Client: Which surface of the target, a ribosomal L7Ae/L30e/S12e/Gadd45 family protein from Nitrososphaerota, does my nanobody cover?

The target sequence: MSKLLAKTLKDAVREKRLVTGARQVMNTAGDSSLVVLSDPNNVALSHKTSESAEKAKVPVMRYGGTSVALGKLCGLQFRVSALAIMGVDDSMVQSIIKENE

The starting nanobody: QVQLQESGGGLVQAGGSLRLSCAASGSPVSKLLMDWDRQAPGKQRELVATITDFGNIFYADSVKGRFTISRDNAKNTVYLQMNSLKPEDTAVYYCNAVDFDPSGTLVDYWGQGTQVTVSS

Structure prediction before any mutation:
């Protein structure tokens, strides 16, 4: 797991630049720097979230861990299947994606 | 535990150069995400430069083209080469390391800082 992703999420939570949940991610896609989807795949909701982000030209990446693990990484006591991070430089976004491959 | 010690700070005239060092112990720097941060009096601490454990490098806009972060794995040390220094660069510079503990929790380690003063 990328330390850059983990640090970016921790900073985003502290600075209130994180949105969780597929519905909220779709609603805020145009203001987002990066959308993260947890593995395993689900379903129509995950596809709709990806599609919304792509229409807004926001990069989408898959987190290789579970939705429980992603939630824990955000300091939350519930699963996170989708989240959006705001306020991240484009170059940092690309490195997060590359380091998580 | 990771321990960090900064050195290389000092007084320099505007336009001059300094090289800061951050010597790490307790973990190879190649396994750490390493930052340089700075804090000027009365201001919030700001990120200056990052080198990730994968070797990707980022700079704050205010220092791009003037500062260079680098890593020497053999000496277990991260450097900040600061060129074309300005009075606005005056601050305490901190080295920070980011890692996961054995439980998978993200942890930060901080050095005590080194003062950089740039006179006009």
């Amino acid at each position: 797991m990328s330390k850059l992703l983990a640090k970016t999420l921790k900073d985003a939570v502290r600075e209130k630049r994180l949105v969780t949940g597929a519905r909220q991610v779709m609603n805020t896609a145009g203001d987002s720097s990066l959308v993260v989807l947890s593995d395993p795949n689900n379903v129509a909701l995950s596809h709709k979230t990806s599609e919304s982000a792509e229409k807004a030209k926001v990069p989408v990446m898959r987190y290789g861990g579970t939705s429980v693990a992603l939630g824990k990484l955000c300091g939350l006591q519930f699963r996170v299947s989708a989240l959006a991070i705001m306020g991240v430089d484009d170059s940092m976004v690309q490195s997060i994606i590359k380091e998580n491959e | 535990q990771v321990q960090l010690q900064e050195s290389g700070g000092g007084l320099v005239q505007a336009g001059g150069s300094l090289r800061l060092s951050c010597a790490a112990s307790g973990s190879p720097v190649s396994k750490l995400l390493m930052d340089w941060d700075r804090q000027a009096p009365g201001k919030q601490r700001e990120l200056v430069a990052t080198i990730t454990d994968f070797g990707n490098i980022f700079y704050a806009d205010s220092v791009k083209g003037r500062f260079t972060i680098s890593r020497d794995n053999a000496k277990n040390t991260v450097y900040l080469q600061m060129n074309s220094l300005k009075p606005e660069d005056t601050a305490v510079y901190y080295c920070n390391a980011v890692d996961f503990d054995p439980s998978g929790t993200l942890v930060d380690y901080w050095g005590q800082g080194t003062q950089v003063t740039v006179s006009s």

Consultant: It covers the target's lysine-rich first helix, around K3, L4, A6, K7 and K10, and a helix near the C-terminus bearing S91, M92, S95 and E99. Nanobody numbering is sequential along the chain. All structures and outcomes here come from a structural model, so they are plausible predictions that no measurement has checked.

Client: The first step is V98Y, in the nanobody's CDR3. How does it fare?

Consultant: V98Y is predicted to be advantageous, and this design becomes the current lead. Valine and tyrosine both rest against the target's K7, but the ring probably covers more of the lysine's hydrocarbon stem.

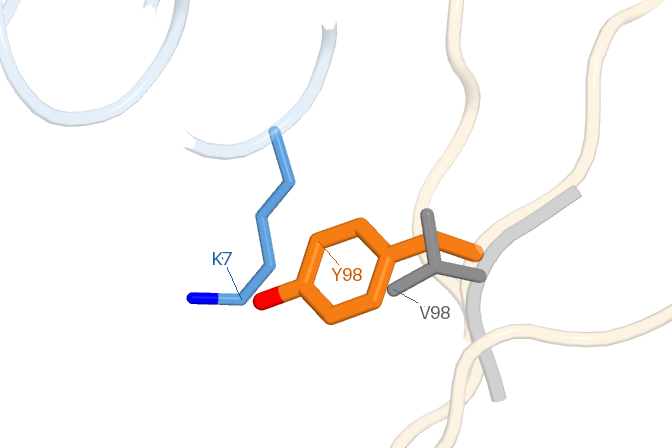
V98Y beside the target's K7, with the old side chain gray, the new one orange and target residues blue. Throughout, dashed lines are the polar contacts of just the one model drawn; the text goes by what most predictions agree on, which may be fewer bonds.

Client: What about D53I and F58P in CDR2, with D99N in CDR3?

Consultant: Together they are predicted to be severely damaging, with no reliable docking. In the current lead, D53 and D99 form salt bridges with the target's K3, and F58 lies against its L4, M92 and S95. Losing the charges or the ring could each matter.

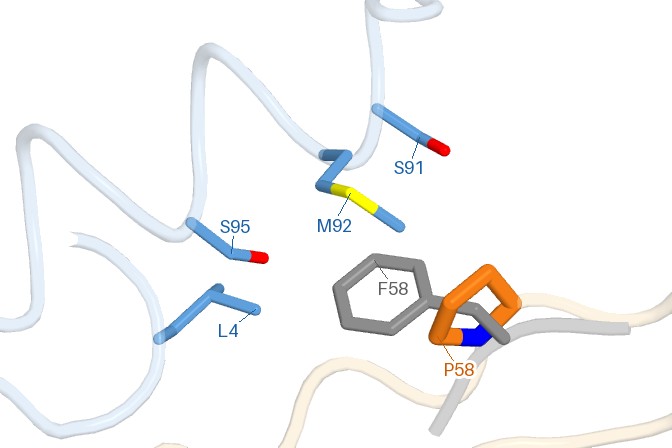
F58P, overlaid on the earlier design's pose, with the target's L4, S91, M92 and S95.

Client: And F54R, in CDR2?

Consultant: It is predicted to be tolerated, with no real change, so it is not kept. Phenylalanine leans on the target's E99. Arginine does too, and adds a hydrogen bond to that residue's backbone, without evident benefit.

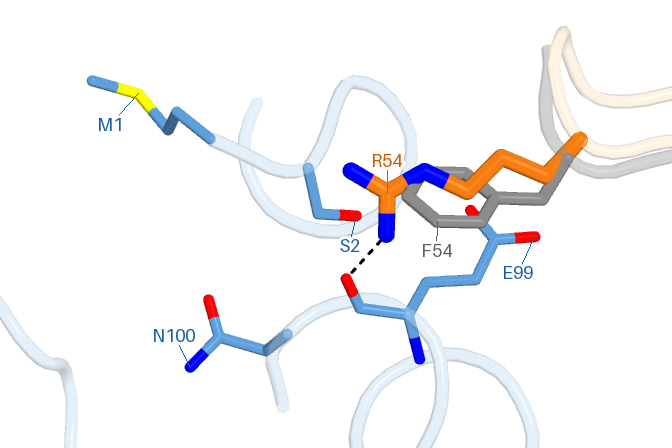
F54R with the target's M1, S2, E99 and N100.

Client: Next come D53N and, in CDR3, F100L.

Consultant: The prediction is that this pair is damaging. N53 still touches the target's K3 but forms no salt bridge. F100 spreads over the target's M1, S2, K3 and A6, whereas leucine reaches only M1 and K3. Either loss could be responsible.

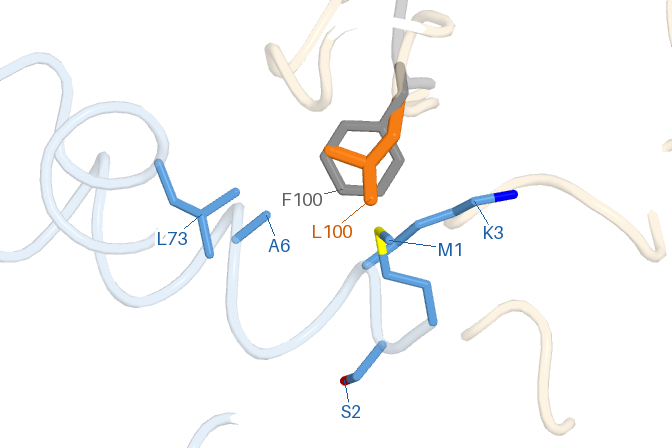
F100L with the target's M1, S2, K3, A6 and L73.

Client: How about D35A in CDR1 with N56K in CDR2?

Consultant: These are predicted to be tolerated, leaving the current lead in place. Alanine gives up the salt bridge to the target's K7, and K56 hydrogen-bonds to the target's S95 where asparagine bonded to E99. The nanobody's Y98 gains a hydrogen bond to the target's D11, so losses and gains may cancel.

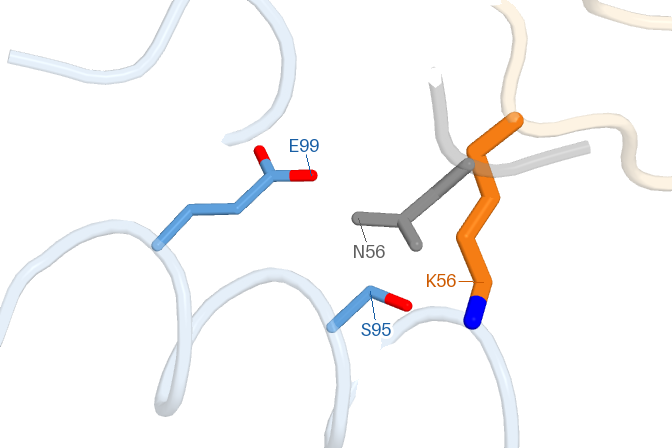
N56K with the target's S95 and E99.

Client: Suppose L33I, in CDR1, is combined with F54R.

Consultant: That combination is predicted to be advantageous and becomes the current lead. Like leucine, I33 sits against the target's K3, L4 and K7. R54 now forms a salt bridge with the target's E99, and Y98 extends to its K10, although D53 loses its salt bridge to K3. Since F54R alone changes little, isoleucine's branched shape may improve the fit, by itself or by helping arginine reach its partner.

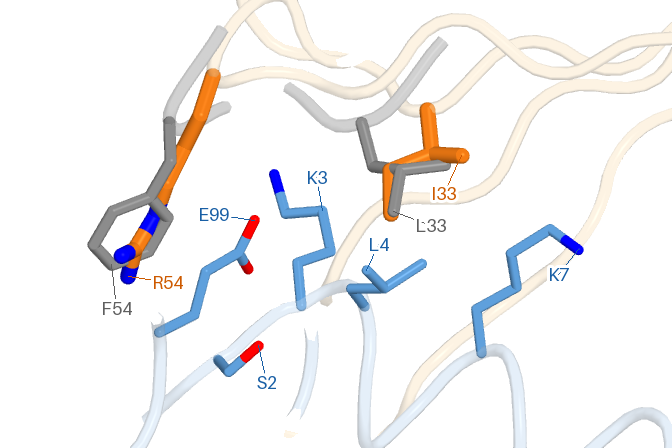
L33I and F54R with the target's S2, K3, L4, K7 and E99.

Client: What happens with D35S, N56D and, in CDR3, L106I?

Consultant: They are predicted to be very damaging. S35 lacks the salt bridge to the target's K7, and D56 puts a negative charge beside the target's E99 in place of a hydrogen bond. L106 lies along the target's A6, K7 and K10, while isoleucine only grazes L73. The blame cannot be divided.

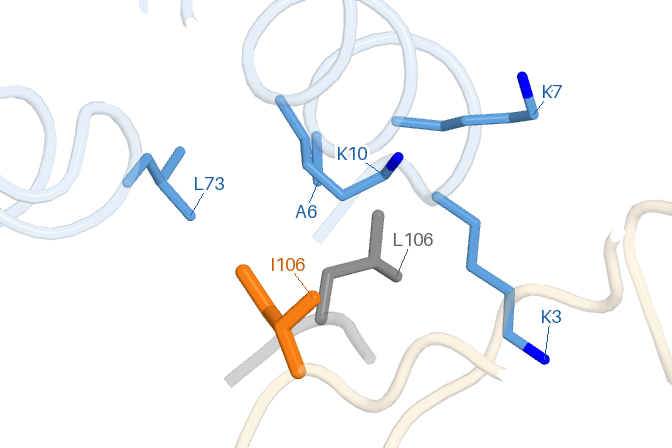
L106I with the target's K3, A6, K7, K10 and L73.

Client: And Y98L with F100L?

Consultant: A strongly damaging result is predicted. In the current lead, Y98 spans the target's K7, K10 and D11 and hydrogen-bonds to D11; leucine retains only K7. L100 keeps phenylalanine's neighbours, the target's M1, K3 and A6. That points toward the lost tyrosine, though neither mutation is isolated and R54's salt bridge also disappears.

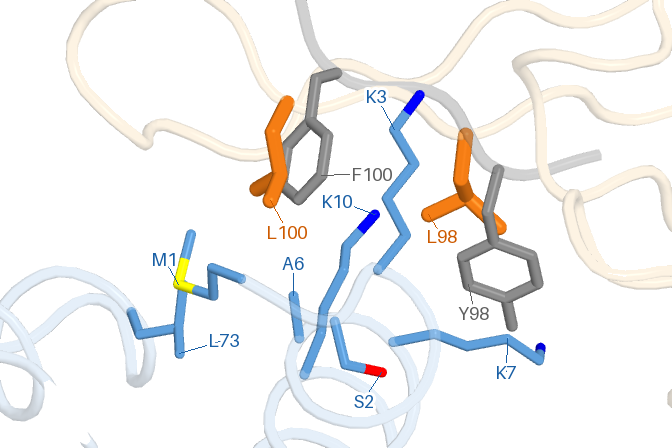
Y98L and F100L with the target's M1, S2, K3, A6, K7, K10 and L73.

Client: What do R54F and Y98V do?

Consultant: These reversions are predicted to be highly damaging, and the model cannot place the nanobody with confidence. They remove the salt bridge to the target's E99 and the hydrogen bond to its D11. What remains is the starting sequence plus L33I, so isoleucine seems to help only in the right company.

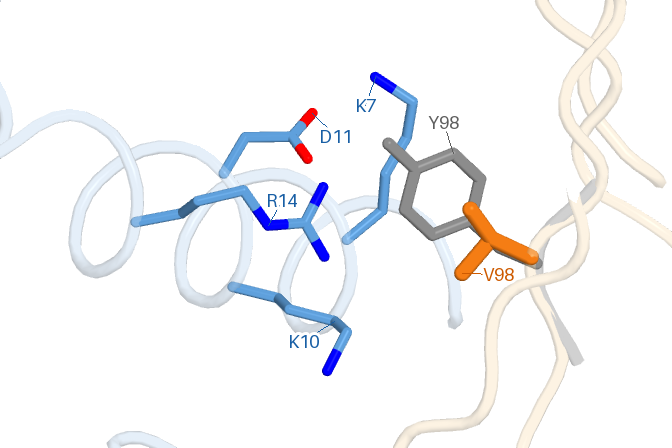
Y98V, overlaid on the earlier design's pose, with the target's K7, K10, D11 and R14.

Client: The next step pairs N56H with D108Q in CDR3.

Consultant: Both together are predicted to be tolerated, with no gain to carry forward. Histidine preserves asparagine's hydrogen bond to the target's E99. D108 touches the target's K10 and forms a salt bridge with R14, while glutamine hydrogen-bonds to R14. A neutral polar partner appears sufficient there.

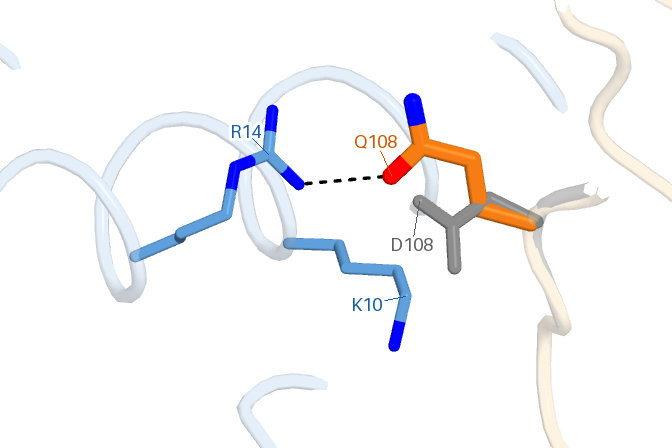
D108Q with the target's K10 and R14.

Client: What of M34I in CDR1, I57T in CDR2 and L106M?

Consultant: The set is predicted to be advantageous, and all three mutations enter the current lead. Positions 34 and 57 have no lasting target contact before or after. M106 keeps the target's A6 and K10 and reaches K3, giving up K7 and a backbone hydrogen bond to K10. Flexible methionine may follow the helix better, but the other two could act through the nanobody's own fold.

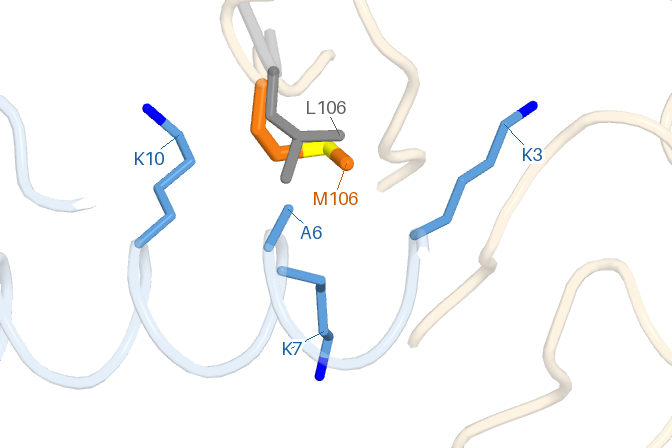
L106M with the target's K3, A6, K7 and K10.

Client: How do I33Y and R54L fare?

Consultant: They are predicted to be severely damaging; no dependable arrangement emerges. Tyrosine may be too bulky for the space I33 fills against the target's K3, L4 and K7, and leucine cannot replace arginine's salt bridge to the target's E99.

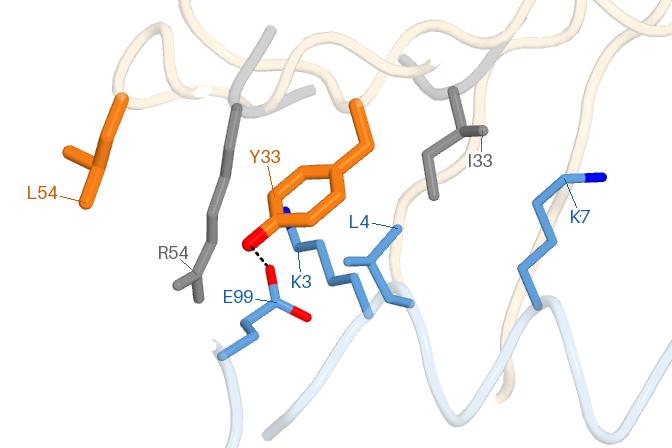
I33Y and R54L with the target's K3, L4, K7 and E99.

Client: And D53P with F100W?

Consultant: Here too the prediction is very damaging, with the docking left uncertain. D53 rests against the target's K3, and proline may distort its loop. Tryptophan may overfill phenylalanine's site on the target's M1, K3 and A6. Both explanations are conjecture.

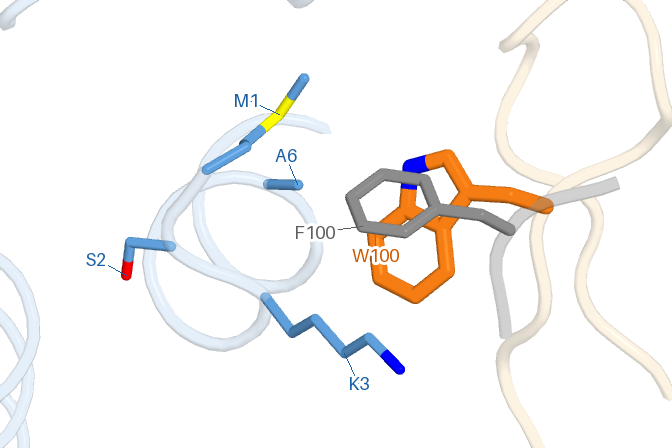
F100W with the target's M1, S2, K3 and A6.

Client: Consider I33V, Y98R and F100D.

Consultant: This trio is predicted to be heavily damaging, without a credible complex. Valine shortens the side chain facing the target's L4, and aspartate removes the ring covering its M1, K3 and A6. Y98 hydrogen-bonds to the target's D11 and R14 in the current lead; arginine would bring positive charge near K7, K10 and R14, and might be repelled.

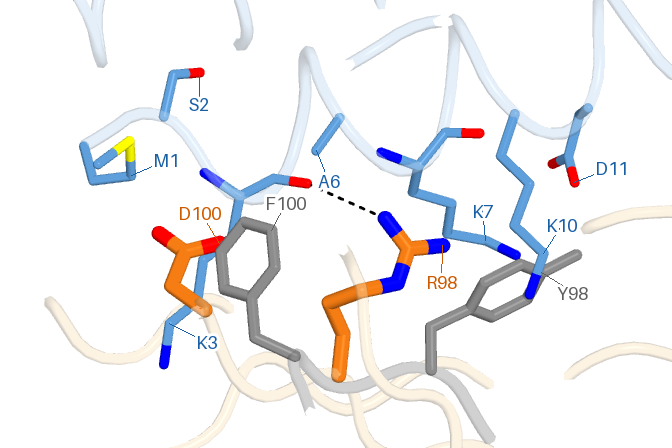
Y98R and F100D with the target's M1, S2, K3, A6, K7, K10 and D11.

Client: What about D35S with N96T, at the base of CDR3?

Consultant: The pair is predicted to be very damaging. D35's salt bridge to the target's K7 goes, as does N96's faint touch on the target's R14, and neither replacement makes steady contact. Yet D35A with N56K is tolerated in an earlier design, so the missing bridge may not be the whole explanation.

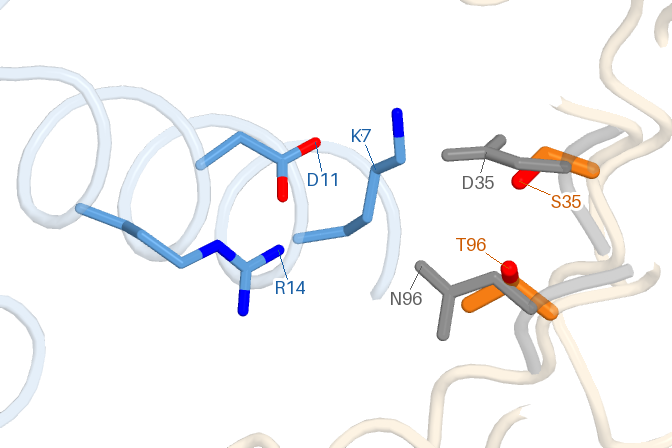
D35S and N96T with the target's K7, D11 and R14.

Client: And K31E in CDR1 with T50Y in CDR2?

Consultant: Their predicted effect is severely damaging, and the binding mode becomes unclear. K31 bonds to the target's K3 through its backbone, which glutamate could in principle also do. T50 only brushes the target's K7 and M92, so a large tyrosine may wedge the surfaces apart, though that is unproven.

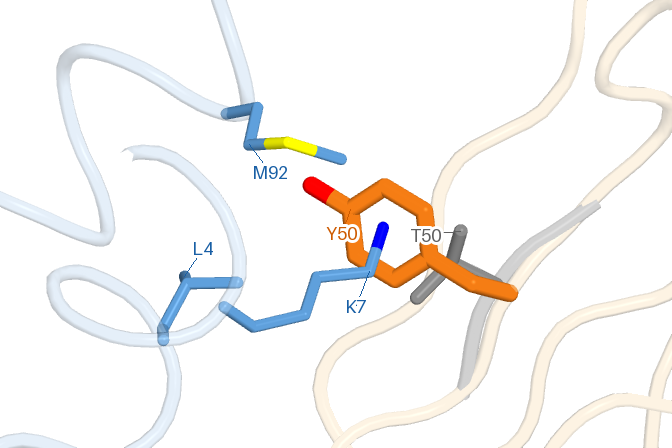
T50Y, overlaid on the earlier design's pose, with the target's L4, K7 and M92.

Client: How does I33L with R54A turn out?

Consultant: It is predicted to be strongly damaging. L33 meets the same target residues as isoleucine, K3, L4 and K7, but A54 loses both the salt bridge and the contact with the target's E99. That is the visible loss, though a subtler change of fit at position 33 may contribute.

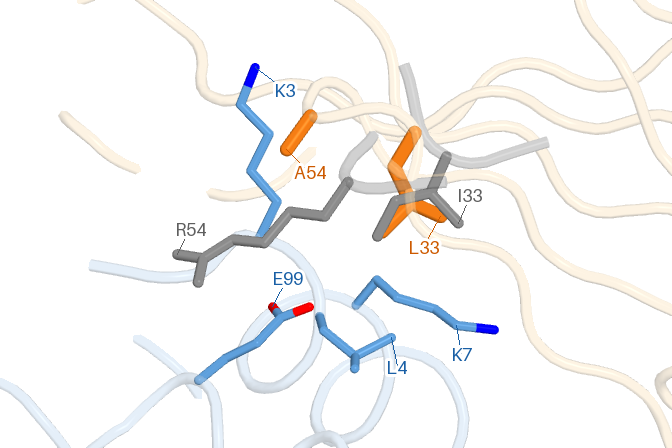
I33L and R54A with the target's K3, L4, K7 and E99.

Client: And F100I alone?

Consultant: F100I is predicted to be damaging. Isoleucine keeps the target's M1 and K3 but misses A6, and Y98 loses its hydrogen bond to the target's R14. With only one mutation involved, this suggests that phenylalanine's flat ring suits the site better than a smaller, branched chain.

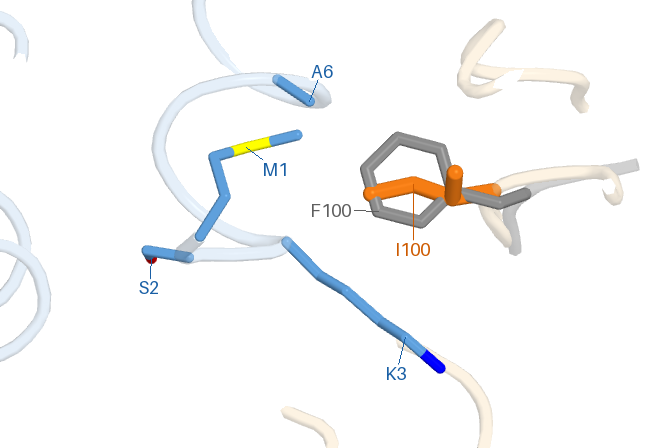
F100I with the target's M1, S2, K3 and A6.

Client: Which design comes out best overall?

Consultant: The one carrying L33I, M34I, F54R, I57T, V98Y and L106M. It is predicted to be far better than the start, with a confidently modelled interface.

Its sequence: QVQLQESGGGLVQAGGSLRLSCAASGSPVSKLIIDWDRQAPGKQRELVATITDRGNTFYADSVKGRFTISRDNAKNTVYLQMNSLKPEDTAVYYCNAYDFDPSGTMVDYWGQGTQVTVSS

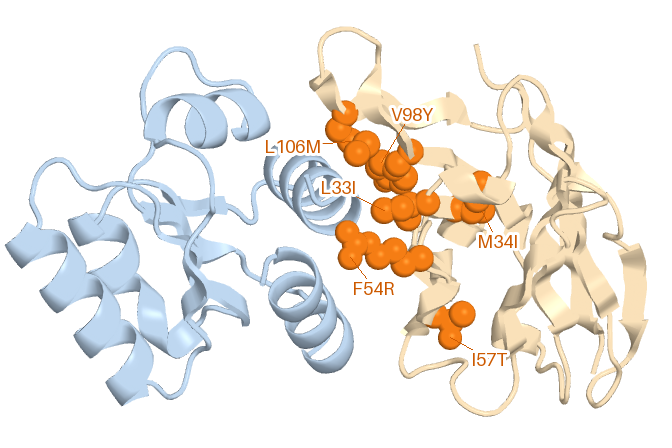
The whole final complex, with the target pale blue, the nanobody pale orange and side chains that differ from the start as orange spheres.

Client: So what does this target want from a binder?

Consultant: The predictions favor covering its first helix with well-fitted hydrophobic and aromatic side chains. On the nanobody, that means tyrosine at 98, lying across the target's K7 and K10 and bonding to D11 and R14, and phenylalanine at 100, over M1, K3 and A6. Isoleucine at 33 and methionine at 106 complete that cover, though each arrives with other mutations.

On the target's C-terminal helix, they favor the nanobody's R54 opposite E99, together with I33, and retain F58 over S91, M92 and S95. The nanobody's D35, D99 and D108 pair with the target's K7, K3 and R14, but not every salt bridge looks essential, and positions 56 and 108 accept some other polar residues.

They disfavor smaller aliphatic replacements for Y98 or F100. On weaker evidence from combined mutations, they also advise against bulky rings at 33 or 50, tryptophan at 100, proline in CDR2, serine at 35, stripping the charge from R54, and adding an acid beside the target's E99.